# Nanobody variants against a bacterial AraC family transcriptional regulator

A tryptophan on a helix is the most distinctive residue of the site examined here, which lies on an AraC family transcriptional regulator from bacteria. Around it, helix and strand residues present a mixture of hydrophobic, polar and acidic side chains.

Target sequence: MSAKLMLNERHSLSEISFVEIVVWRLPLPLSGSHHDFKYRLALIVNGRCVLRYDNEAGKGDHRHKGEEEIPYFFTTPQALLYDFWQNVDNWRP

Starting nanobody (VHH) sequence: QVQLQESGGGLVQPGGSLRLSCAASGFLFIFFPMSWVRQAPEKGLEWVSTIIYDGSATYYKDSVKGRFTVSRDNAKNTLYLQMNSLKPEDAAQYYCARSYQLILTDVEDHITLRGQGTQVTVSS

Predicted starting complex, target first:
């Protein structure tokens, strides 16, 4: 069984901003994970990542708001995407 | 191929009801909030309603609250709009839309996908 790409999208929001959304379902969980998803969700503004949700860096499920790194309570990829878009919609410089 | 296809429009008298359907294919429907938007002749797109990915929250334009009910069946990749107590001002081409926002204030700027629409006509 191989990894399955579930979502791979990039959306321009303005001339200077875009989001990138990648979600995989893995045949086995990442080391130390209690679920079988791998993901990277990012808001890029002026070439800089200002919001990020990911679990690829070996730090478990977490999110970034600027320099702040916060544990993220993962439930489903659907809830993850919803949480990300809410933060994108509410983001201010 | 990513696609949204609306159906269920038609002609009704004021006070009547219609149920619109929207079939989604080619993308993971359950990952997205889904919206209904509409366009009357010589007007821009107007947001009507949104339902979140699991159906647990719904949002409505004030003028349709209490009369319209949005729902979804994620097993069938289908979005619905039950329209009751229809008024002449509800007449429009109705579109199913995929969006990243829940309440769409600049509708055309925030829709990532929509279908060809289905016509709702209300006449006495």
């Amino acid at each position: 069984m191989s990894a399955k790409l579930m979502l791979n999208e990039r959306h321009s929001l303005s001339e200077i901003s875009f989001v990138e959304i990648v979600v995989w379902r893995l045949p086995l969980p990442l080391s130390g994970s209690h679920h079988d998803f791998k993901y990277r969700l990012a808001l890029i503004v002026n070439g800089r990542c200002v919001l990020r949700y990911d679990n690829e860096a070996g730090k478990g499920d977490h999110r970034h708001k600027g320099e702040e790194e916060i544990p993220y309570f993962f439930t489903t990829p659907q809830a993850l995407l919803y949480d990300f878009w809410q933060n994108v919609d509410n983001w201010r410089p | 191929q990513v696609q949204l296809q609306e159906s269920g429009g038609g002609l009704v008298q004021p006070g009547g009801s219609l149920r619109l359907s929207c079939a989604a294919s080619g993308f993971l429907f359950i990952f997205f909030p889904m919206s209904w938007v509409r366009q009357a002749p010589e007007k821009g797109l107007e947001w009507v309603s949104t339902i979140i990915y699991d159906g647990s929250a719904t949002y409505y334009k004030d003028s349709v609250k209490g009369r319209f009910t949005v729902s979804r069946d994620n097993a069938k990749n289908t979005l619905y709009l039950q329209m009751n107590s229809l008024k002449p001002e509800d007449a429009a081409q109705y579109y199913c839309a995929r969006s990243y926002q829940l309440i769409l204030t600049d509708v055309e700027d925030h829709i990532t996908l929509r279908g060809q629409g289905t016509q709702v006509t209300v006449s006495s």

All structures and binding outcomes described here are predicted by computation, and none is measured. Numbering is sequential along each chain and follows no antibody scheme. Each trial makes one or more replacements in the template, meaning the best binder so far, and is compared with it.

## 1. Y100S

Binder Y100 lies in CDR3. Its contacts are unknown, because the starting design cannot be placed reliably on the target. Introducing Y100S decreases the predicted affinity. The variant is also poorly placed, so no particular interaction explains the cost of trading a large ring for a small hydroxyl side chain.

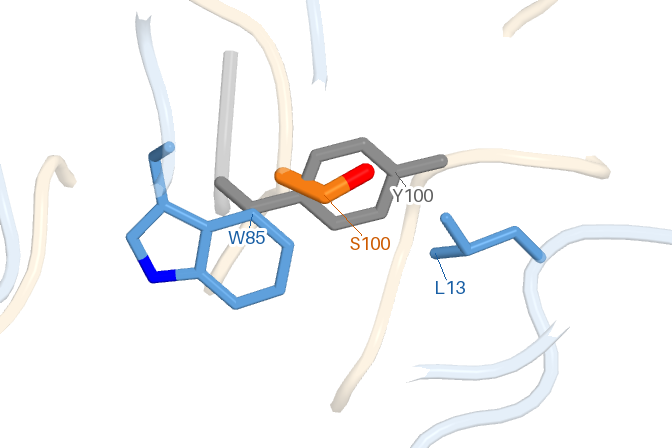
Y100S is shown near target L13 and W85, with the old side chain in gray, the new one in orange and target residues in blue. Each close-up shows one of several predicted models, with close polar atoms joined by dashes; the description keeps to bonds found in a majority of the models.

## 2. L28M + F31I + Y53S + Y100W

These replacements span CDR1 (L28, F31), CDR2 (Y53) and CDR3 (Y100), where no partners are yet defined. Applied to the template, the set is predicted to disfavor binding. The binding mode remains uncertain, and the removal of rings at 31 and 53 cannot be separated from the other changes.

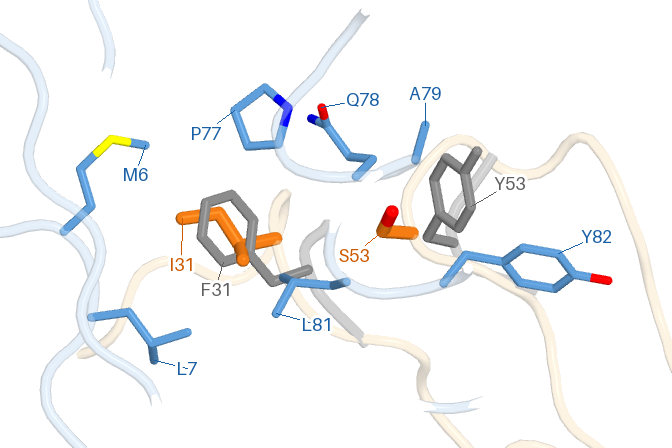
F31I and Y53S are shown with target M6, L7, P77, Q78, A79, L81 and Y82.

## 3. L28R + I30A + R98S + Y100N

This trial concerns L28 and I30 in CDR1 and R98 and Y100 in CDR3, all without assignable contacts. The combination hurts modelled binding. It removes hydrophobic bulk and moves a positive charge from CDR3 to CDR1, but without a dependable structure the cause is unresolved.

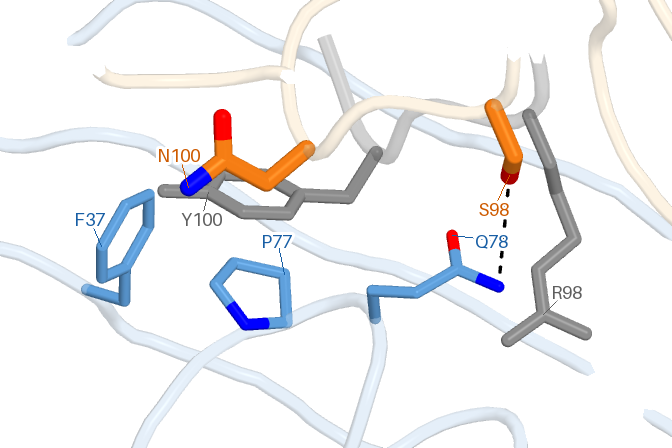
Y100N and R98S are shown near target F37, P77 and Q78, with the old binder laid onto the new pose.

## 4. Y100N

The CDR3 tyrosine, whose partners are still undefined, becomes a smaller amide. If Y100N is introduced alone, the computed result is impaired binding. The variant has no reliable placement. Together with Y100S, it suggests that small polar residues substitute poorly for the ring in the starting design.

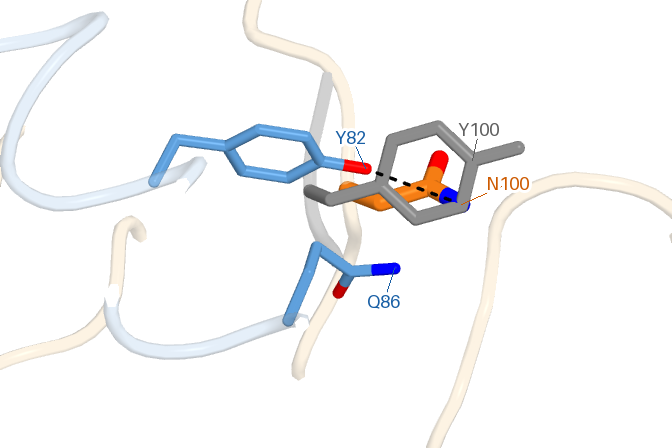
Y100N is shown near target Y82 and Q86, with the old binder superposed on the new pose.

## 5. F31Y

This replacement adds a hydroxyl to CDR1 F31, which has no established contacts. Introducing F31Y lowers the expected affinity, and the starting design remains the template. A hydroxyl can be costly to bury without a partner, but the complex is too uncertain to support that explanation.

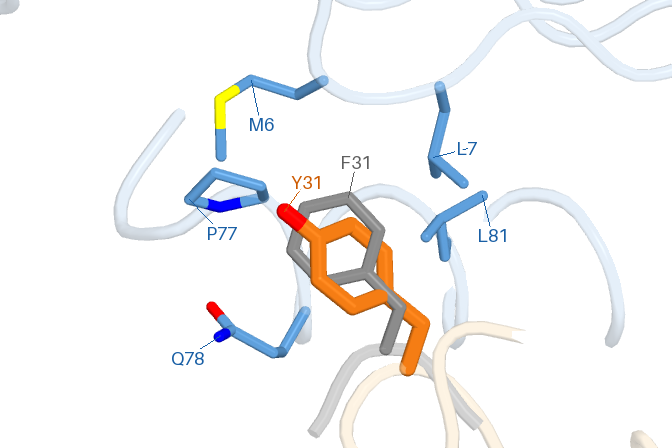
F31Y is shown with target M6, L7, P77, Q78 and L81.

## 6. Q101H

CDR3 Q101, also without a known partner, exchanges its flexible amide for an imidazole ring. Applied to the template, Q101H favors predicted binding. The binder now adopts a well-defined position, with H101 hydrogen-bonded to target D89. The more rigid histidine may present a donor to this carboxylate in a way that helps locate the loop. Q101H is carried forward.

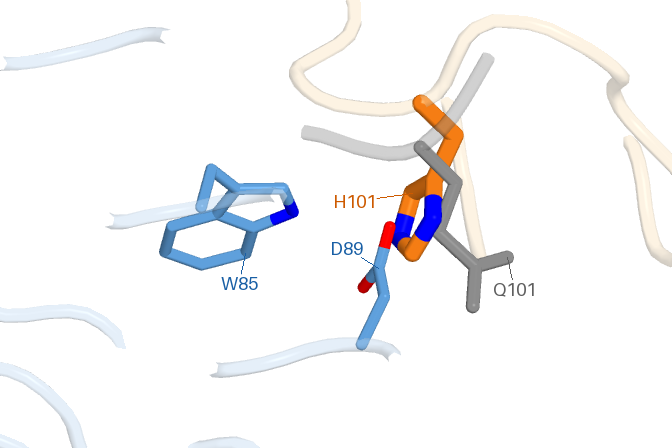
Q101H is shown with target W85 and D89.

## 7. L28M + I30N + F31D + H101V

In the template, CDR1 L28 touches target M6, I30 touches target Q78, and F31 sits among target M6, L7, P77, Q78 and L81. CDR3 H101 bonds to target D89. Replacing all four greatly hurts modelled binding, and the defined placement is lost. Plausibly, aspartate is ill suited to a largely nonpolar patch and valine cannot supply the side-chain hydrogen bond, although neither effect is isolated.

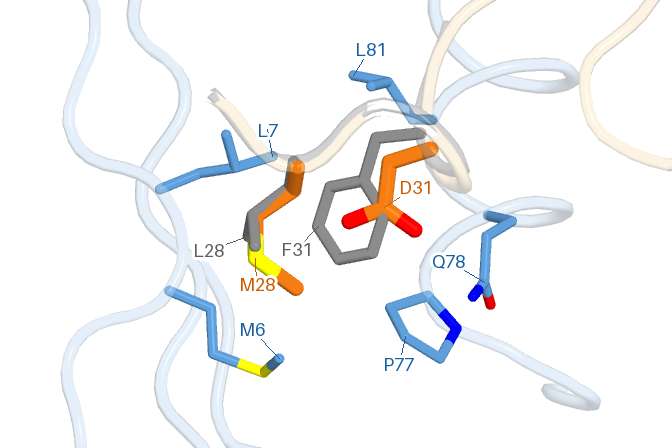
F31D and L28M are shown with target M6, L7, P77, Q78 and L81, with the variant laid onto the earlier design's pose.

## 8. L102Y

CDR3 L102 rests against the helical target residues Y82 and Q86. If L102Y is introduced, binding is predicted to weaken. The variant no longer docks convincingly, so its contacts cannot be assigned. The longer, rigid tyrosine may not fit the space that leucine occupies against the helix.

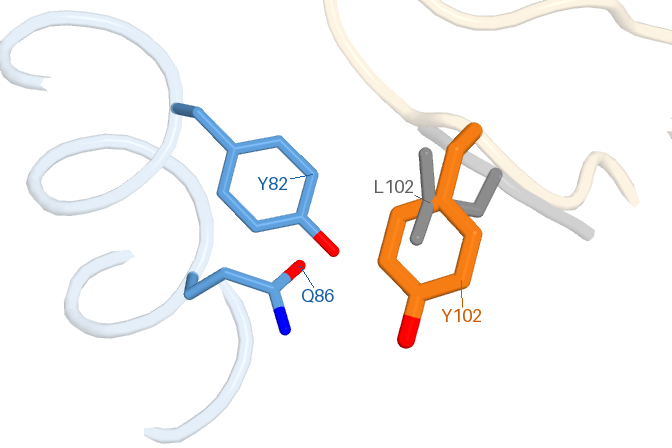
L102Y is shown with target Y82 and Q86.

## 9. L28I

CDR1 L28, which contacts M6 on a target strand, is exchanged for its isomer. Introducing L28I greatly increases the predicted affinity. I28 touches the same methionine, so the contacts do not explain the size of the gain. Branching closer to the backbone may improve the fit or restrain the loop. L28I joins Q101H in the template.

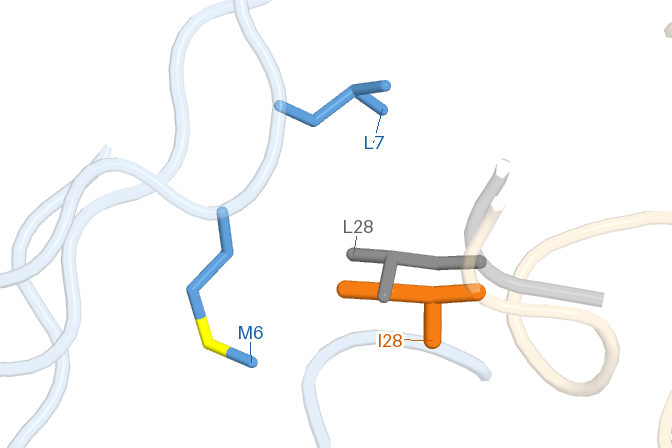
L28I is shown with target M6 and L7.

## 10. F31W

CDR1 F31 lies between target strand residues M6 and L7 and helix residues P77, Q78 and L81. Applied to the template, F31W disfavors computed binding. W31 keeps these partners and also reaches target V23 and F37, while binder I30 loses contact with target Q78. The larger ring may shift its own loop, at a cost that outweighs the added burial in this template.

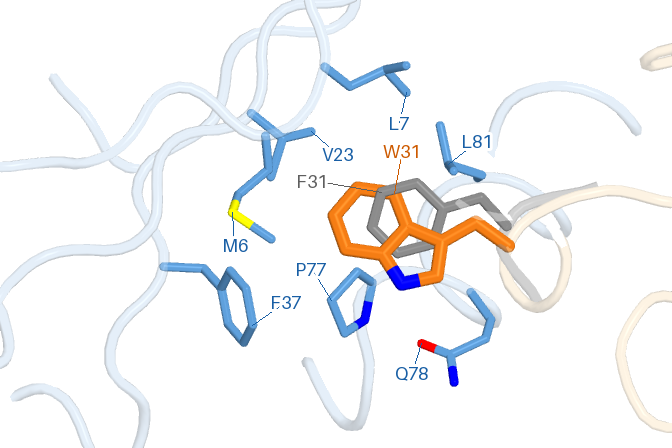
F31W is shown with target M6, L7, V23, F37, P77, Q78 and L81.

## 11. I52E

In CDR2, I52 lies against the ring of target Y82. Replacing it with glutamate severely hurts predicted binding. E52 finds no lasting partner, and binder F31 separates from target Q78 and L81. Binder I30 trades its packing against target Q78 for a backbone hydrogen bond, and Y100 gains contact with target L81. A carboxylate is probably a poor match for the aromatic surface, and the disturbance appears to spread across the interface.

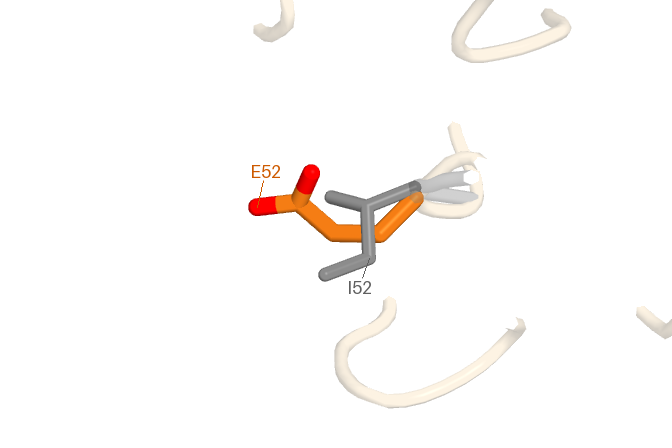
I52E is shown with the old binder laid onto the new pose and no target residue close enough to draw.

## 12. Y100V

CDR3 Y100 now hydrogen-bonds to target E9 and H11 and lies against H11, I21 and W85. If Y100V is introduced, the expected result is impairment. V100 still touches target H11 and W85 but loses I21 and the hydrogen bonds. Binder H101 leaves target W85 and settles against D89, while binder P33 gains contact with W85. This template seems to benefit from the reach and hydroxyl of tyrosine.

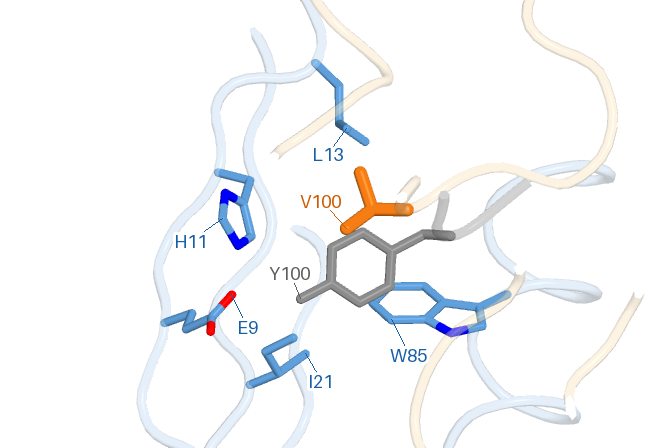
Y100V is shown with target E9, H11, L13, I21 and W85.

## 13. I52V

This replacement shortens CDR2 I52, a partner of target Y82, by one carbon. Introducing I52V sharply decreases the modelled affinity. V52 makes no persistent contact, binder Y53 loses target A79, and binder I30 and F31 stop packing against target Q78, although I30 gains a backbone hydrogen bond to it. Since valine and glutamate both fare badly, lost nonpolar contact with Y82 is a likelier shared cause than charge.

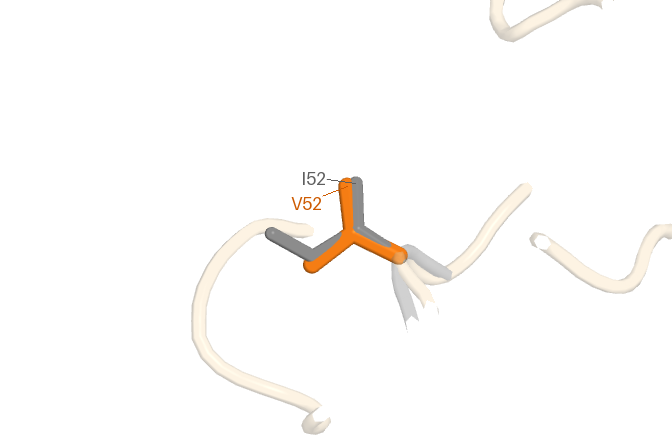
I52V is shown with the old binder superposed on the new pose and no target residue within drawing range.

## 14. Y53Q

CDR2 Y53 covers target Q78, A79 and Y82. Applied to the template, Y53Q strongly disfavors predicted binding. Q53 retains only target Q78, which binder F31 no longer touches. A broad aromatic face probably covers this stretch of helix better than a narrow, flexible amide.

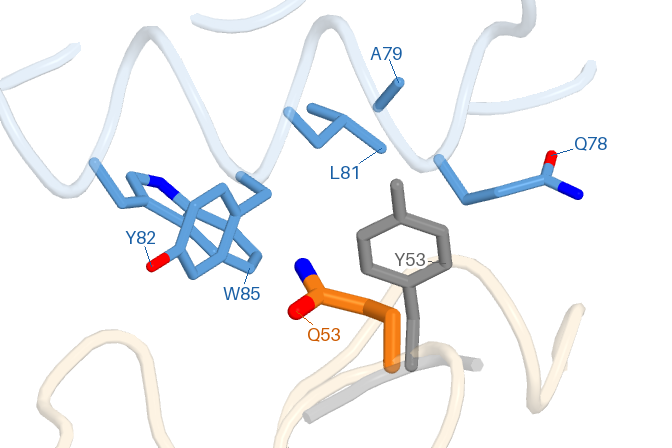
Y53Q is shown with target Q78, A79, L81, Y82 and W85.

## 15. I30D + F31W + Y53W + Y100N

This trial alters all three loops. In the template, I30 touches target Q78, F31 occupies the patch around target M6 and P77, Y53 covers target Q78, A79 and Y82, and Y100 bonds to target E9 and H11. The combination helps predicted binding and is carried forward.

D30 makes a backbone hydrogen bond to target Q78. W31 contacts target M6, V23, F37, P77 and Q78, while binder F32 picks up target L81. W53 lies against target Q78 and Y82, and binder I52 loses its contact with Y82. N100 touches target W85 and forms a backbone hydrogen bond to Q86, without the former bonds to E9 and H11. Binder H101 leaves W85 to pack against and hydrogen-bond with Q86.

F31W and Y100N are each unfavorable alone in earlier templates, so the gain may reflect a joint readjustment of the loops along the helix. No single replacement can be credited.

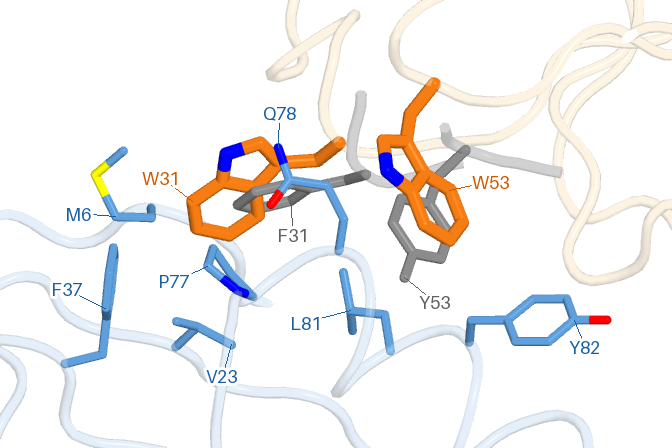
F31W and Y53W are shown with target M6, V23, F37, P77, Q78, L81 and Y82.

## 16. I28Y + D30L + R98Q + T112Q

In CDR1, I28 touches target M6 and D30 has a backbone bond to target Q78. In CDR3, R98 forms a salt bridge with target E9 and T112 contacts target H11 and W85. If these four replacements are introduced, the computed result is severe impairment, with no reliable placement. Glutamine cannot preserve the charge pair, and larger residues at 28 and 112 may crowd the interface, but their shares are unknown.

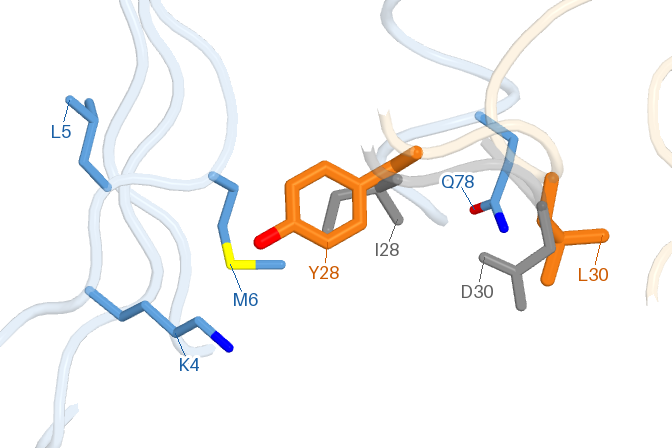
I28Y and D30L are shown with target K4, L5, M6 and Q78.

## 17. R98W

Here only CDR3 R98, the salt-bridge partner of target E9, is changed. Introducing R98W greatly decreases the predicted affinity, and the binding mode becomes undefined. Tryptophan is large but uncharged, so the loss could arise from the missing charge, a poorly accommodated ring, or both.

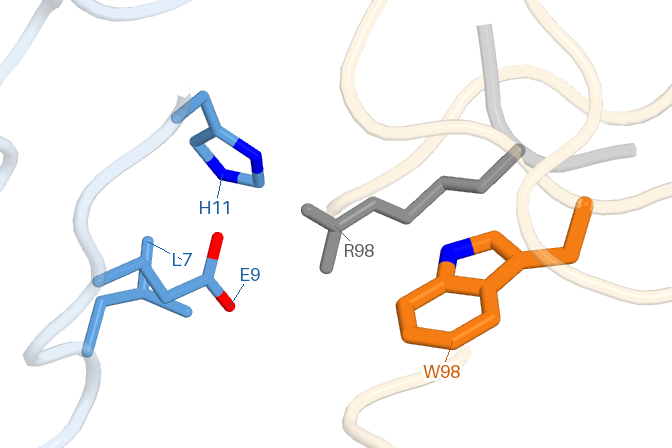
R98W is shown with target L7, E9 and H11.

## 18. N100T

CDR3 N100 touches target W85 and makes a backbone hydrogen bond to target Q86. Applied to the template, N100T is approximately neutral for modelled binding, and N100 is retained. T100 preserves both interactions, probably because it is similar in size and the backbone bond does not require a particular side chain.

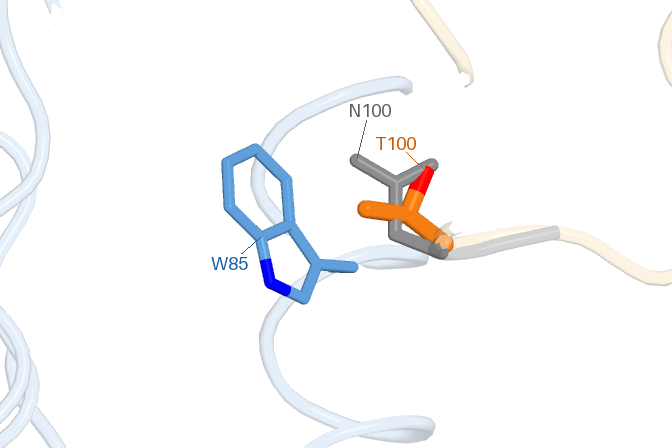
N100T is shown with target W85.

## 19. R98N

CDR3 R98, paired with target E9, is exchanged for a short, neutral amide. R98N greatly hurts predicted binding and leaves the complex without a dependable arrangement. Because both small and bulky neutral residues fare badly here, the positive charge and reach of arginine are the likely requirements.

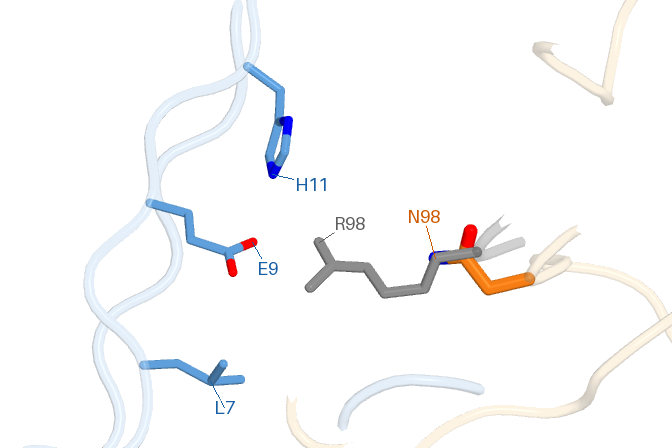
R98N is shown with target L7, E9 and H11.

## The best design and what the target wants

The best design overall is the variant from trial 15, which carries L28I + I30D + F31W + Y53W + Y100N + Q101H relative to the start. It is predicted to bind far better than the starting design, and its interface is modelled with confidence.

Final sequence: QVQLQESGGGLVQPGGSLRLSCAASGFIFDWFPMSWVRQAPEKGLEWVSTIIWDGSATYYKDSVKGRFTVSRDNAKNTLYLQMNSLKPEDAAQYYCARSNHLILTDVEDHITLRGQGTQVTVSS

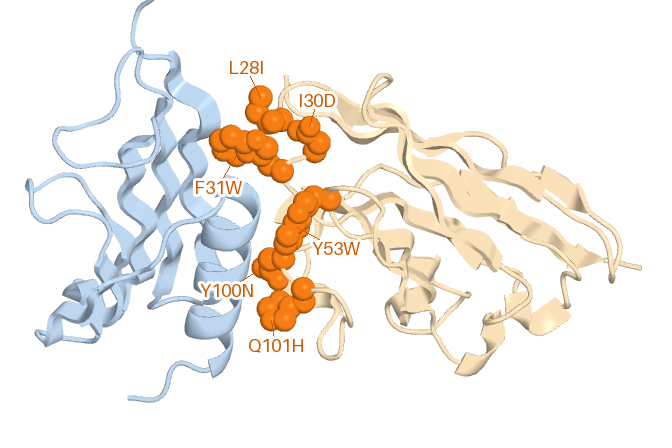
The whole final complex is shown with the target in pale blue, the binder in pale orange and the side chains that differ from the start as orange spheres.

The predictions favor hydrophobic coverage of the region where the target's strands meet its helix. In CDR1, this means isoleucine at 28 against target M6, an aromatic ring at 31 beside target M6 and P77, and F32 against target L7 and L81. In CDR2, it means a broad aromatic residue at 53 over target Q78 and Y82. CDR3 adds leucine at 102 against target Y82 and threonine at 112 against target H11 and W85, although positions 32 and 112 are not tested individually.

They also favor partners for the target's acidic and amide groups: arginine at 98 for target E9, and histidine at 101 beside target Q86 and D89. Binder H110, which is never varied, also hydrogen-bonds to D89. Backbone bonds from positions 30 and 100 reach target Q78 and Q86, respectively. Position 100 depends on its surroundings, with tyrosine preferred in the earlier templates and asparagine or threonine serving about equally in the final one.

The predictions argue against neutral residues at 98, loss of the ring at 53 and tyrosine at 102, and against shortening or charging I52 where it contacts target Y82. Tryptophan at 31 is favored only in combination with other replacements, so added contact alone is not a reason to enlarge a side chain.